Designing an antibody against a Brachyspira Smr domain

The target was an Smr domain-containing protein from Brachyspira, and the sequence used may be just one domain of it: MLNKYDFHGKSAKETKLELINILETLINNNFSNSIEIVFGRGLHSINNKPILRHVVIRVVKKYKKIGHIKKYFLRKRTLGGSIIVRLYNQ

Its site combined helical surfaces with neighbouring loops. The binder was an antibody Fv, which started as: VH: QVQLVQSGSEVKKPGASVKVSCKASGYTFTKFYISWVRQAPGQGLEWMGWINARNGVTKYGNNLQGRVTVTTDTSTATAYMEVRSLTSDDTAVYYCARWSFLILYDKGNVWGQGTLVTVSS VL: DVVMTQSPLSLPVTLGQPASISCRSSQSVVDSNGFKTLNWFQQRPGQSPRRLIYKASNRDSGVPDRFSGSGSGTTFTLKISRVEAEDVGIYYCMQTADFPYTFGQGTKVEIK

Folding the sequences together gives this model.
Amino acid sequence: MLNKYDFHGKSAKETKLELINILETLINNNFSNSIEIVFGRGLHSINNKPILRHVVIRVVKKYKKIGHIKKYFLRKRTLGGSIIVRLYNQ
Amino acid sequence: QVQLVQSGSEVKKPGASVKVSCKASGYTFTKFYISWVRQAPGQGLEWMGWINARNGVTKYGNNLQGRVTVTTDTSTATAYMEVRSLTSDDTAVYYCARWSFLILYDKGNVWGQGTLVTVSS
Amino acid sequence: DVVMTQSPLSLPVTLGQPASISCRSSQSVVDSNGFKTLNWFQQRPGQSPRRLIYKASNRDSGVPDRFSGSGSGTTFTLKISRVEAEDVGIYYCMQTADFPYTFGQGTKVEIK
């Protein structure tokens, strides 16, 4: 069973800040399992503003780059409306 | 108290290898990175790389890529840095430092005392 | 590599007077998520470096409030509001926005 974090209906700024807080809390507490981050397919783009998926991936990429996330991938079952993030085992 | 204690100074010939140890105490070793930074005599600081003590993931600087290996032994809370194929340009003080890259949980840096490695023919 | 350029490289100061050190990067050190990944370090004579400032403006624990950092993008400043004798040493900026992490050349602060 995956811990699920749902960002439907949140702004891009709220999503970024809340996701950073969630990831760093999990990392600081040695959480080592996978989580699911839900943002919906959000296919609208107004004046080229980013959709929540893009925001989430940018945050997750940072933590992968600095060695806290092993991998991430869009979940096929949600048609790209969520991602699975694998944290490193302790 | 949080402390990093490094192995003693070394004199090496060109072409040799050196391995510097960095023993940590006073904190949970696996919650932090160990960075390695060197300083040639009279010169500035150069970042060599880091290792995430939790999972062994490493990153290295470009100038020494391929000649530097960093490792940890979590059972002894000790980090190691090895430089192979030494030249006189590798003469420097080598520092280890406890590093955090988290925004909300940044507990500051702690630095070892430095290890002088002298490479001379 | 991101090149970090400090000025001045040598900064003689009078005790009790302010000091200011500039650091400029060859590209933005604001990362993709908007964090200012710029740090300041102090190295007193004969000692290991010590981080003073992280994320451009946040003081580490135990760092006196006479030290402050500011800036964004490619230009950053470390200020010492009133220089004390213990502030003698070499100061380095460092970016952690992109690998490899890089330092400035250092600014030597000394009492004149």

One helical stretch ran from K16 to N28 and another from R58 to I66, with loops contributing N30, G67, H68 and Y88, among others. Antibody residues are marked HC or LC for the heavy or light chain and numbered sequentially along each; unmarked residues are the target's. All structures and binding effects here were computed, and none was measured in an experiment.

At the start, CDR-H3 lay against E24, CDR-H1 and CDR-H2 reached the loops, and the LC faced R58, K62 and K65. Each variant was built on the best design so far, the incumbent, and compared with it.

The first swap, LC F99R in CDR-L3, was predicted to be neutral. The phenylalanine had rested against K65, whereas the arginine only grazed it. New contacts elsewhere, including HC F101 against I66, may have offset that loss. The starting design remained the incumbent.

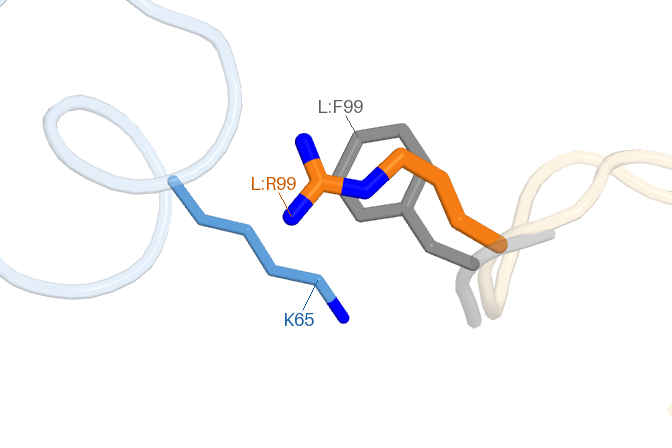
LC F99R beside K65, with the old side chain in gray, the new one in orange and the target's residues in blue. Dashes in these pictures mark polar contacts in a single prediction; the text follows the consensus of the predictions, so the two can differ.

HC Y105I, in CDR-H3, was predicted to be beneficial. The tyrosine had lain across E24, T25 and N28 and hydrogen-bonded to T25. Isoleucine gave that up, but its backbone bonded to E24. Perhaps the change let the loop settle better against the helix. The swap was carried forward.

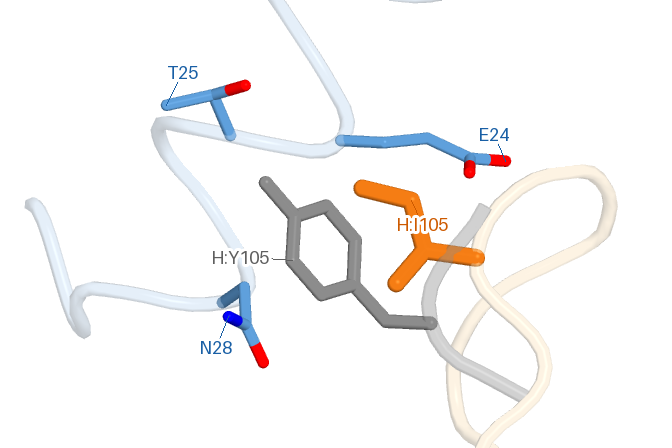
HC Y105I with target residues E24, T25 and N28.

In the same loop, HC F101N/I103L was superior by the score. Asparagine lost the ring's contact with I27 but still met H68 and kept the backbone bond to it. Leucine preserved the contacts with E24, K62 and I66 and added Y63, suggesting a better fit to that partly hydrophobic surface. Neither swap could be credited alone, and both entered the incumbent.

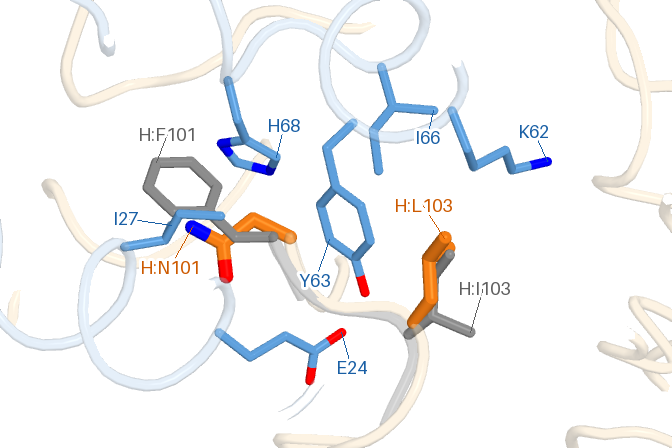
HC F101N/I103L with E24, I27, K62, Y63, I66 and H68.

Next came HC I105F/LC A97E, which was predicted to be advantageous. Phenylalanine kept the backbone bond to E24 and laid its ring against N21 and E24. In CDR-L3, alanine had offered only a backbone bond to K62; glutamate formed salt bridges with K62 and K65 and a backbone bond to K65. Added packing and complementary charge were both plausible causes, and this variant became the incumbent.

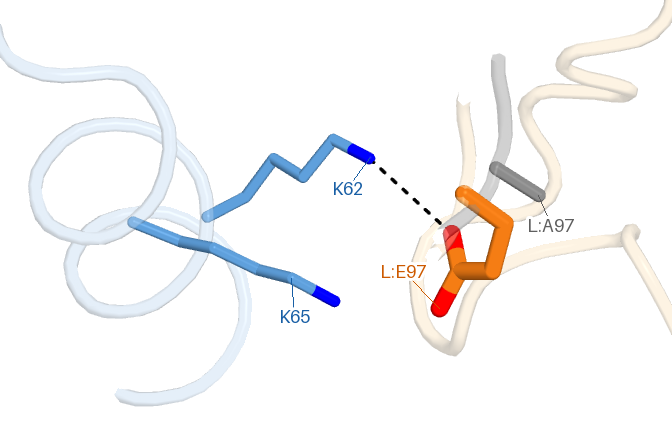
LC A97E with K62 and K65.

For HC W50L/R54S, in CDR-H2, the prediction was deleterious. Tryptophan had covered I66, where leucine made no lasting contact. Arginine had hydrogen-bonded to the backbone of N30, F31 and Y88, while serine merely brushed N30 and Q90. Both replacements were probably too short to do the same work, and they were dropped.

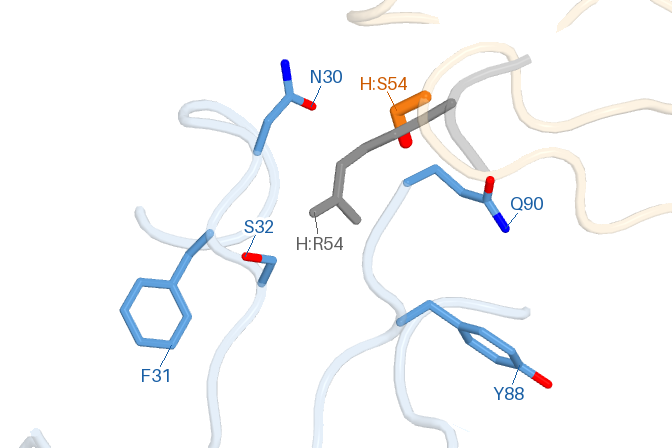
HC R54S with N30, F31, S32, Y88 and Q90.

LC S32D/N33D, in CDR-L1, was predicted to be severely damaging. LC D32 touched R58 as the serine had. LC D33 gained salt bridges with R58 and K62 but lost the asparagine's hydrogen bonds to the backbone of R58 and V59, and HC N101 came away from H68. Aspartate lacks the amide's hydrogen-bond donor, so charge may have been a poor trade here. The incumbent stood.

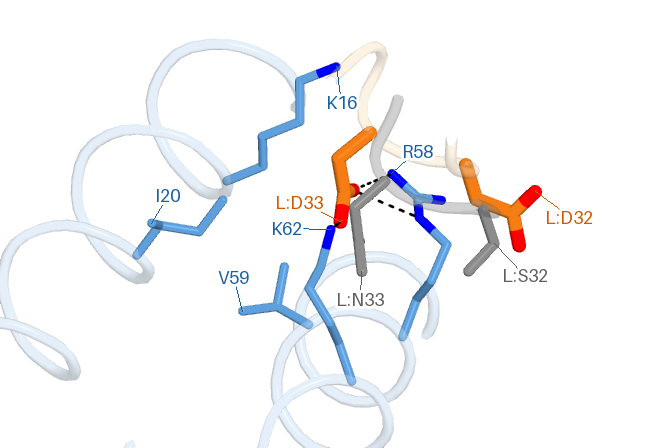
LC S32D/N33D with K16, I20, R58, V59 and K62.

HC N101Q/LC E97W was far inferior by the score. The longer glutamine still touched H68, but without the backbone bond. Tryptophan gave up the salt bridges to K62 and K65 and scarcely reached the latter. Removing an acid from between these lysines was a likely cost, although the pairing left its share uncertain.

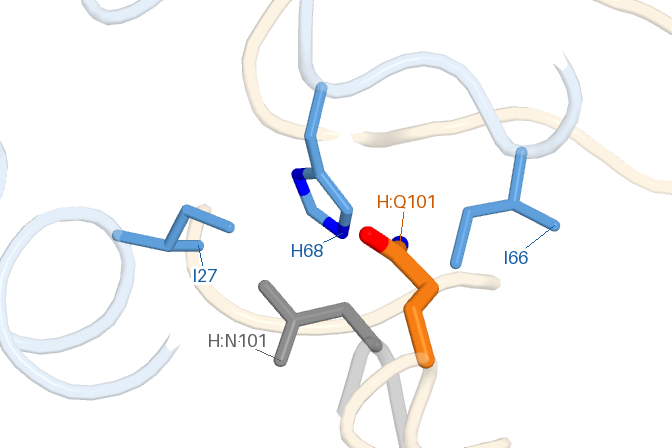
HC N101Q with I27, I66 and H68.

A lone swap in CDR-L2, LC A56G, was predicted to be deleterious. Neither residue had a steady contact with the target, so direct contacts could not explain this. CDR-H3 did rearrange, with HC N101 leaving H68 for I66, which hinted at an indirect effect. The alanine stayed.

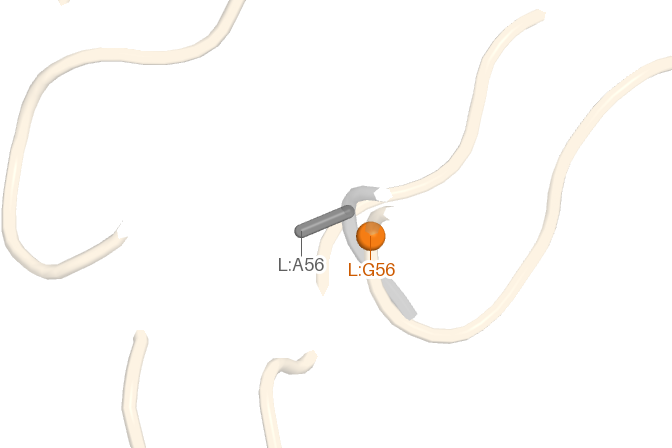
LC A56G, with no target residue close enough to be drawn.

The variant HC Y33T/LC N33W was predicted to be strongly deleterious. In CDR-H1, the tyrosine had hydrogen-bonded to H68 and the backbone of I66, whereas threonine made no stable contact. On the LC, tryptophan lay against K16, V55 and R58 but lost the bonds to the R58 and V59 backbone. Added bulk apparently could not replace well-placed polar groups, and neither swap was kept.

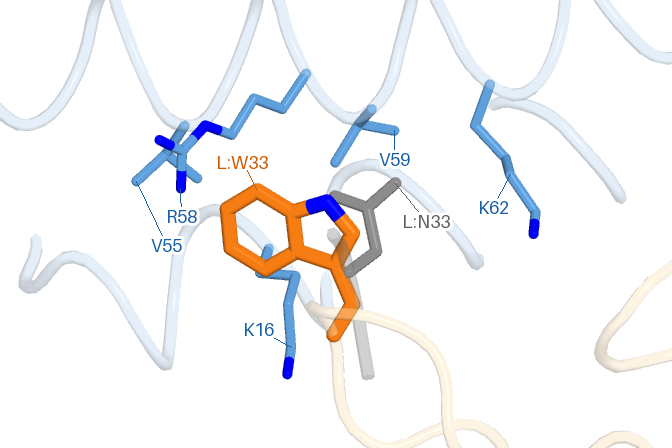
LC N33W with K16, V55, R58, V59 and K62.

By the score, HC F105K/LC D31S was greatly inferior. Lysine hardly touched E24 despite their opposite charges, and the ring's packing and the backbone bond both disappeared. In CDR-L1, serine surrendered the aspartate's salt bridge to K62. Either loss could have mattered, and the incumbent was unchanged.

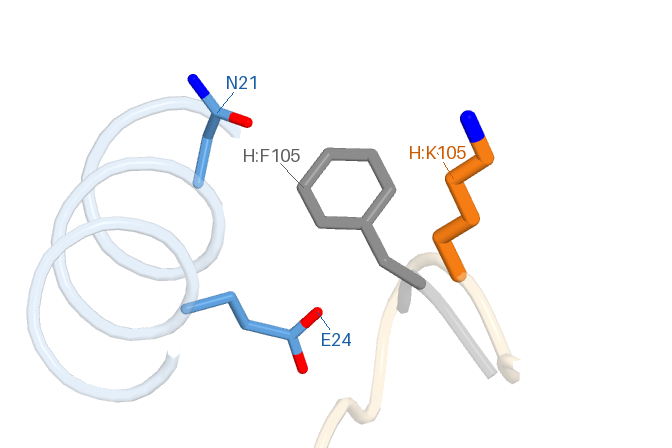
HC F105K with N21 and E24.

LC T37E, also in CDR-L1, was predicted to be tolerated, with no clear gain. Threonine had only skimmed K62, and glutamate formed a salt bridge with it. That lysine already had LC D31 and LC E97 as partners, so another acid may have added little, and some HC contacts with N30 and H68 slipped. The incumbent kept its threonine.

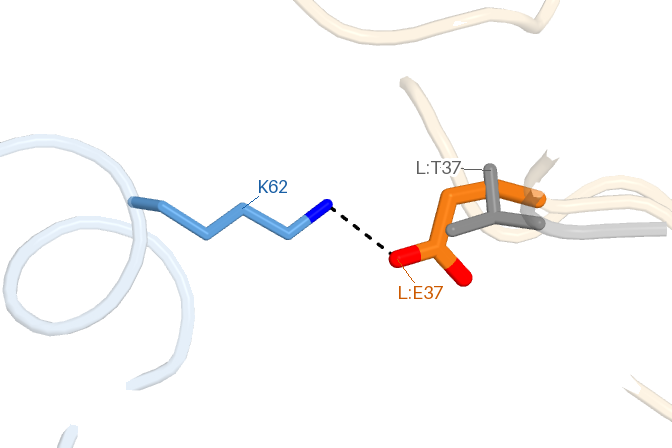
LC T37E with K62.

In CDR-L3, LC F99H/Y101R was predicted to be damaging. The phenylalanine's contact with K65 and the tyrosine's faint one with I66 both vanished. The whole pose shifted, and HC Y33 lost its hydrogen bonds to I66 and H68. Since the earlier arginine at LC position 99 had been neutral in prediction, losing that ring alone seemed an insufficient explanation. The pair was discarded.

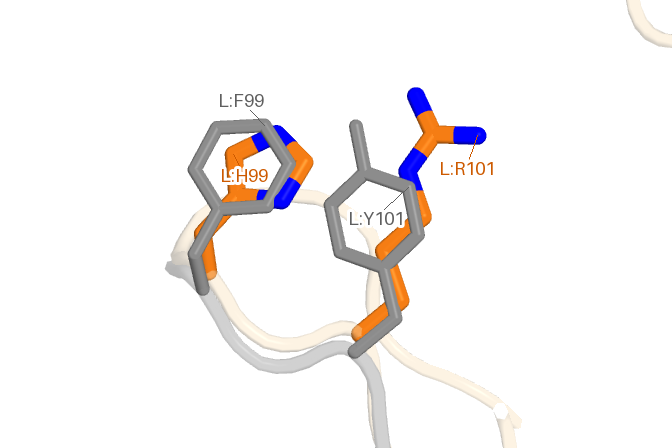
LC F99H/Y101R, with the old binder laid onto the new pose and no target residue close enough to be drawn.

HC R54I/LC F99L came out far inferior by the score. Isoleucine met Q90 but had no side-chain donors for the backbone of N30, F31 and Y88, and leucine lost touch with K65. As with the serine tried earlier, the missing arginine network was a likely cause, though neither variant isolated it.

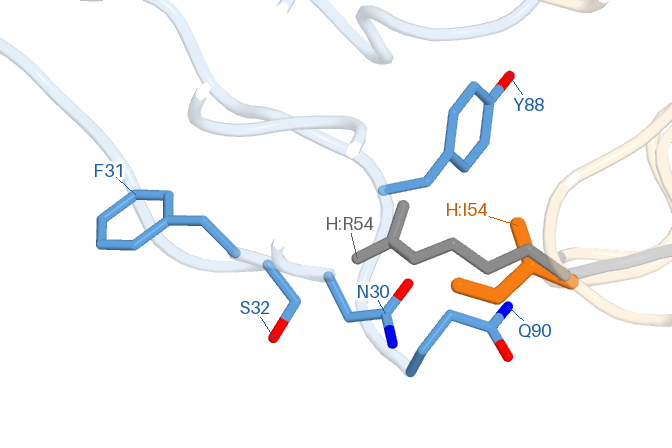
HC R54I with N30, F31, S32, Y88 and Q90.

Two conservative-looking swaps, HC N101D/LC Y101F, were predicted to be highly damaging. Aspartate traded the backbone bond to H68 for a side-chain bond and touched I66. Phenylalanine lost the tyrosine's light contact with I66, and HC W50 also left that residue. Small chemical changes may thus have unsettled the surroundings of I66, and the incumbent held.

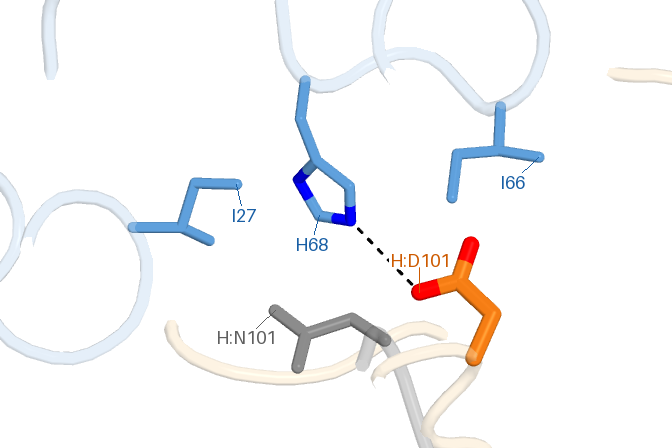
HC N101D with I27, I66 and H68.

On its own, HC L104Y in CDR-H3 was inferior by the score. Tyrosine kept the contact with I20 and the backbone bond to E24, but leaned against E24 in place of N21. Meanwhile LC N33 lost its packing against R58 and V59 and its bond to R58. The larger ring may have displaced CDR-L1, and leucine was retained.

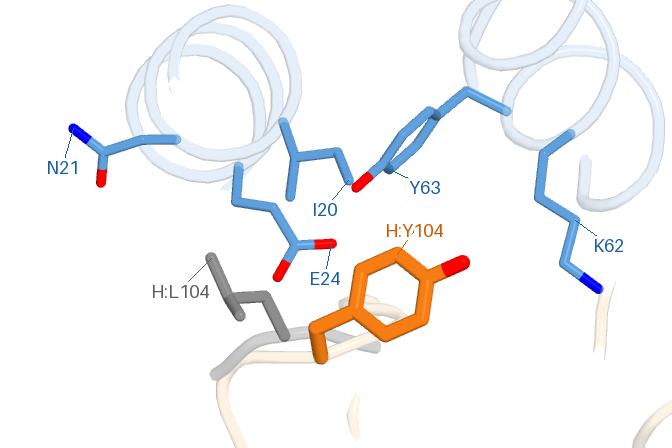
HC L104Y with I20, N21, E24, K62 and Y63.

HC V57I/LC Y101G was predicted to be deleterious. In CDR-H2, isoleucine added G67 to the valine's contact with Y88. Glycine removed the tyrosine's slight contact with I66, and the salt bridge from LC D98 to K65 disappeared, as did a bond from HC R54 to N30. The tyrosine might have supported CDR-L3, but it was never changed alone. This pair was set aside.

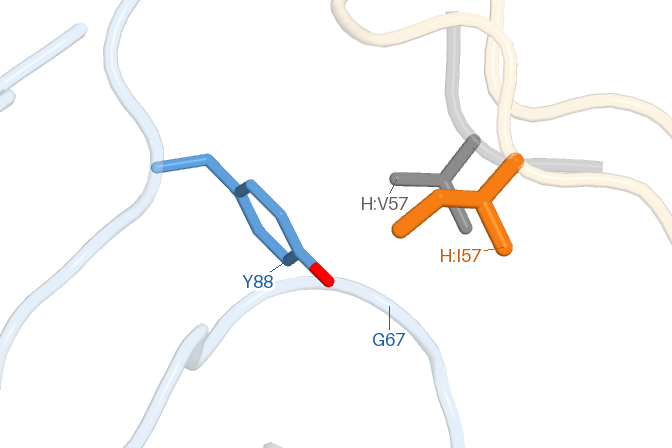
HC V57I with G67 and Y88.

The best design overall therefore carried HC F101N/I103L/Y105F and LC A97E. It was far superior to the start by the score, with a confidently predicted interface: VH: QVQLVQSGSEVKKPGASVKVSCKASGYTFTKFYISWVRQAPGQGLEWMGWINARNGVTKYGNNLQGRVTVTTDTSTATAYMEVRSLTSDDTAVYYCARWSNLLLFDKGNVWGQGTLVTVSS VL: DVVMTQSPLSLPVTLGQPASISCRSSQSVVDSNGFKTLNWFQQRPGQSPRRLIYKASNRDSGVPDRFSGSGSGTTFTLKISRVEAEDVGIYYCMQTEDFPYTFGQGTKVEIK

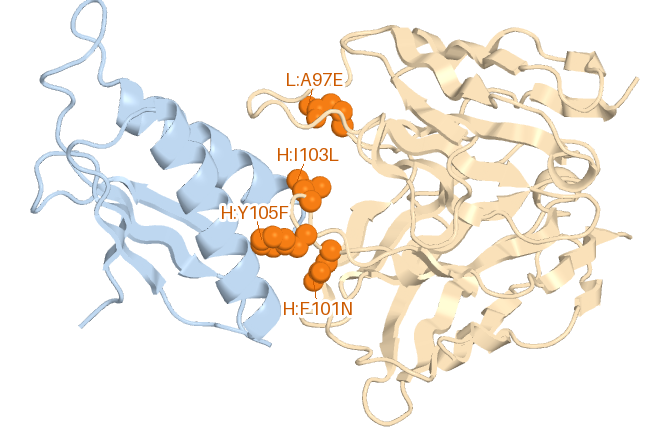
The final complex, with the target in pale blue, the binder in pale orange and the side chains that differ from the start as orange spheres.

So what did this target want? Along the helix bearing I20 and E24, the predictions favored a hydrophobic CDR-H3, with leucines at HC positions 102 to 104, phenylalanine at HC position 105 and backbone hydrogen bonds to E24. At K62 and K65 they favored the acids LC D31, E97 and D98. Around the loops, they favored the aromatics HC Y33 and W50 near I66, the small amide of HC N101 at H68, and the long hydrogen-bond donor HC R54 reaching the backbone of N30, F31 and Y88. LC N33 supplied a neutral amide for the backbone of R58 and V59.

The predictions argued against tyrosine at HC position 104 and glycine at LC position 56. With less certainty, because the swaps came in pairs, they disfavored shortening HC Y33, W50 or R54, placing lysine at HC position 105, and replacing HC N101, LC N33 or LC Y101. Extra acids near the basic helix brought no predicted gain once its lysines had partners, so the designs to favor were those that matched its charge while preserving the backbone hydrogen bonds.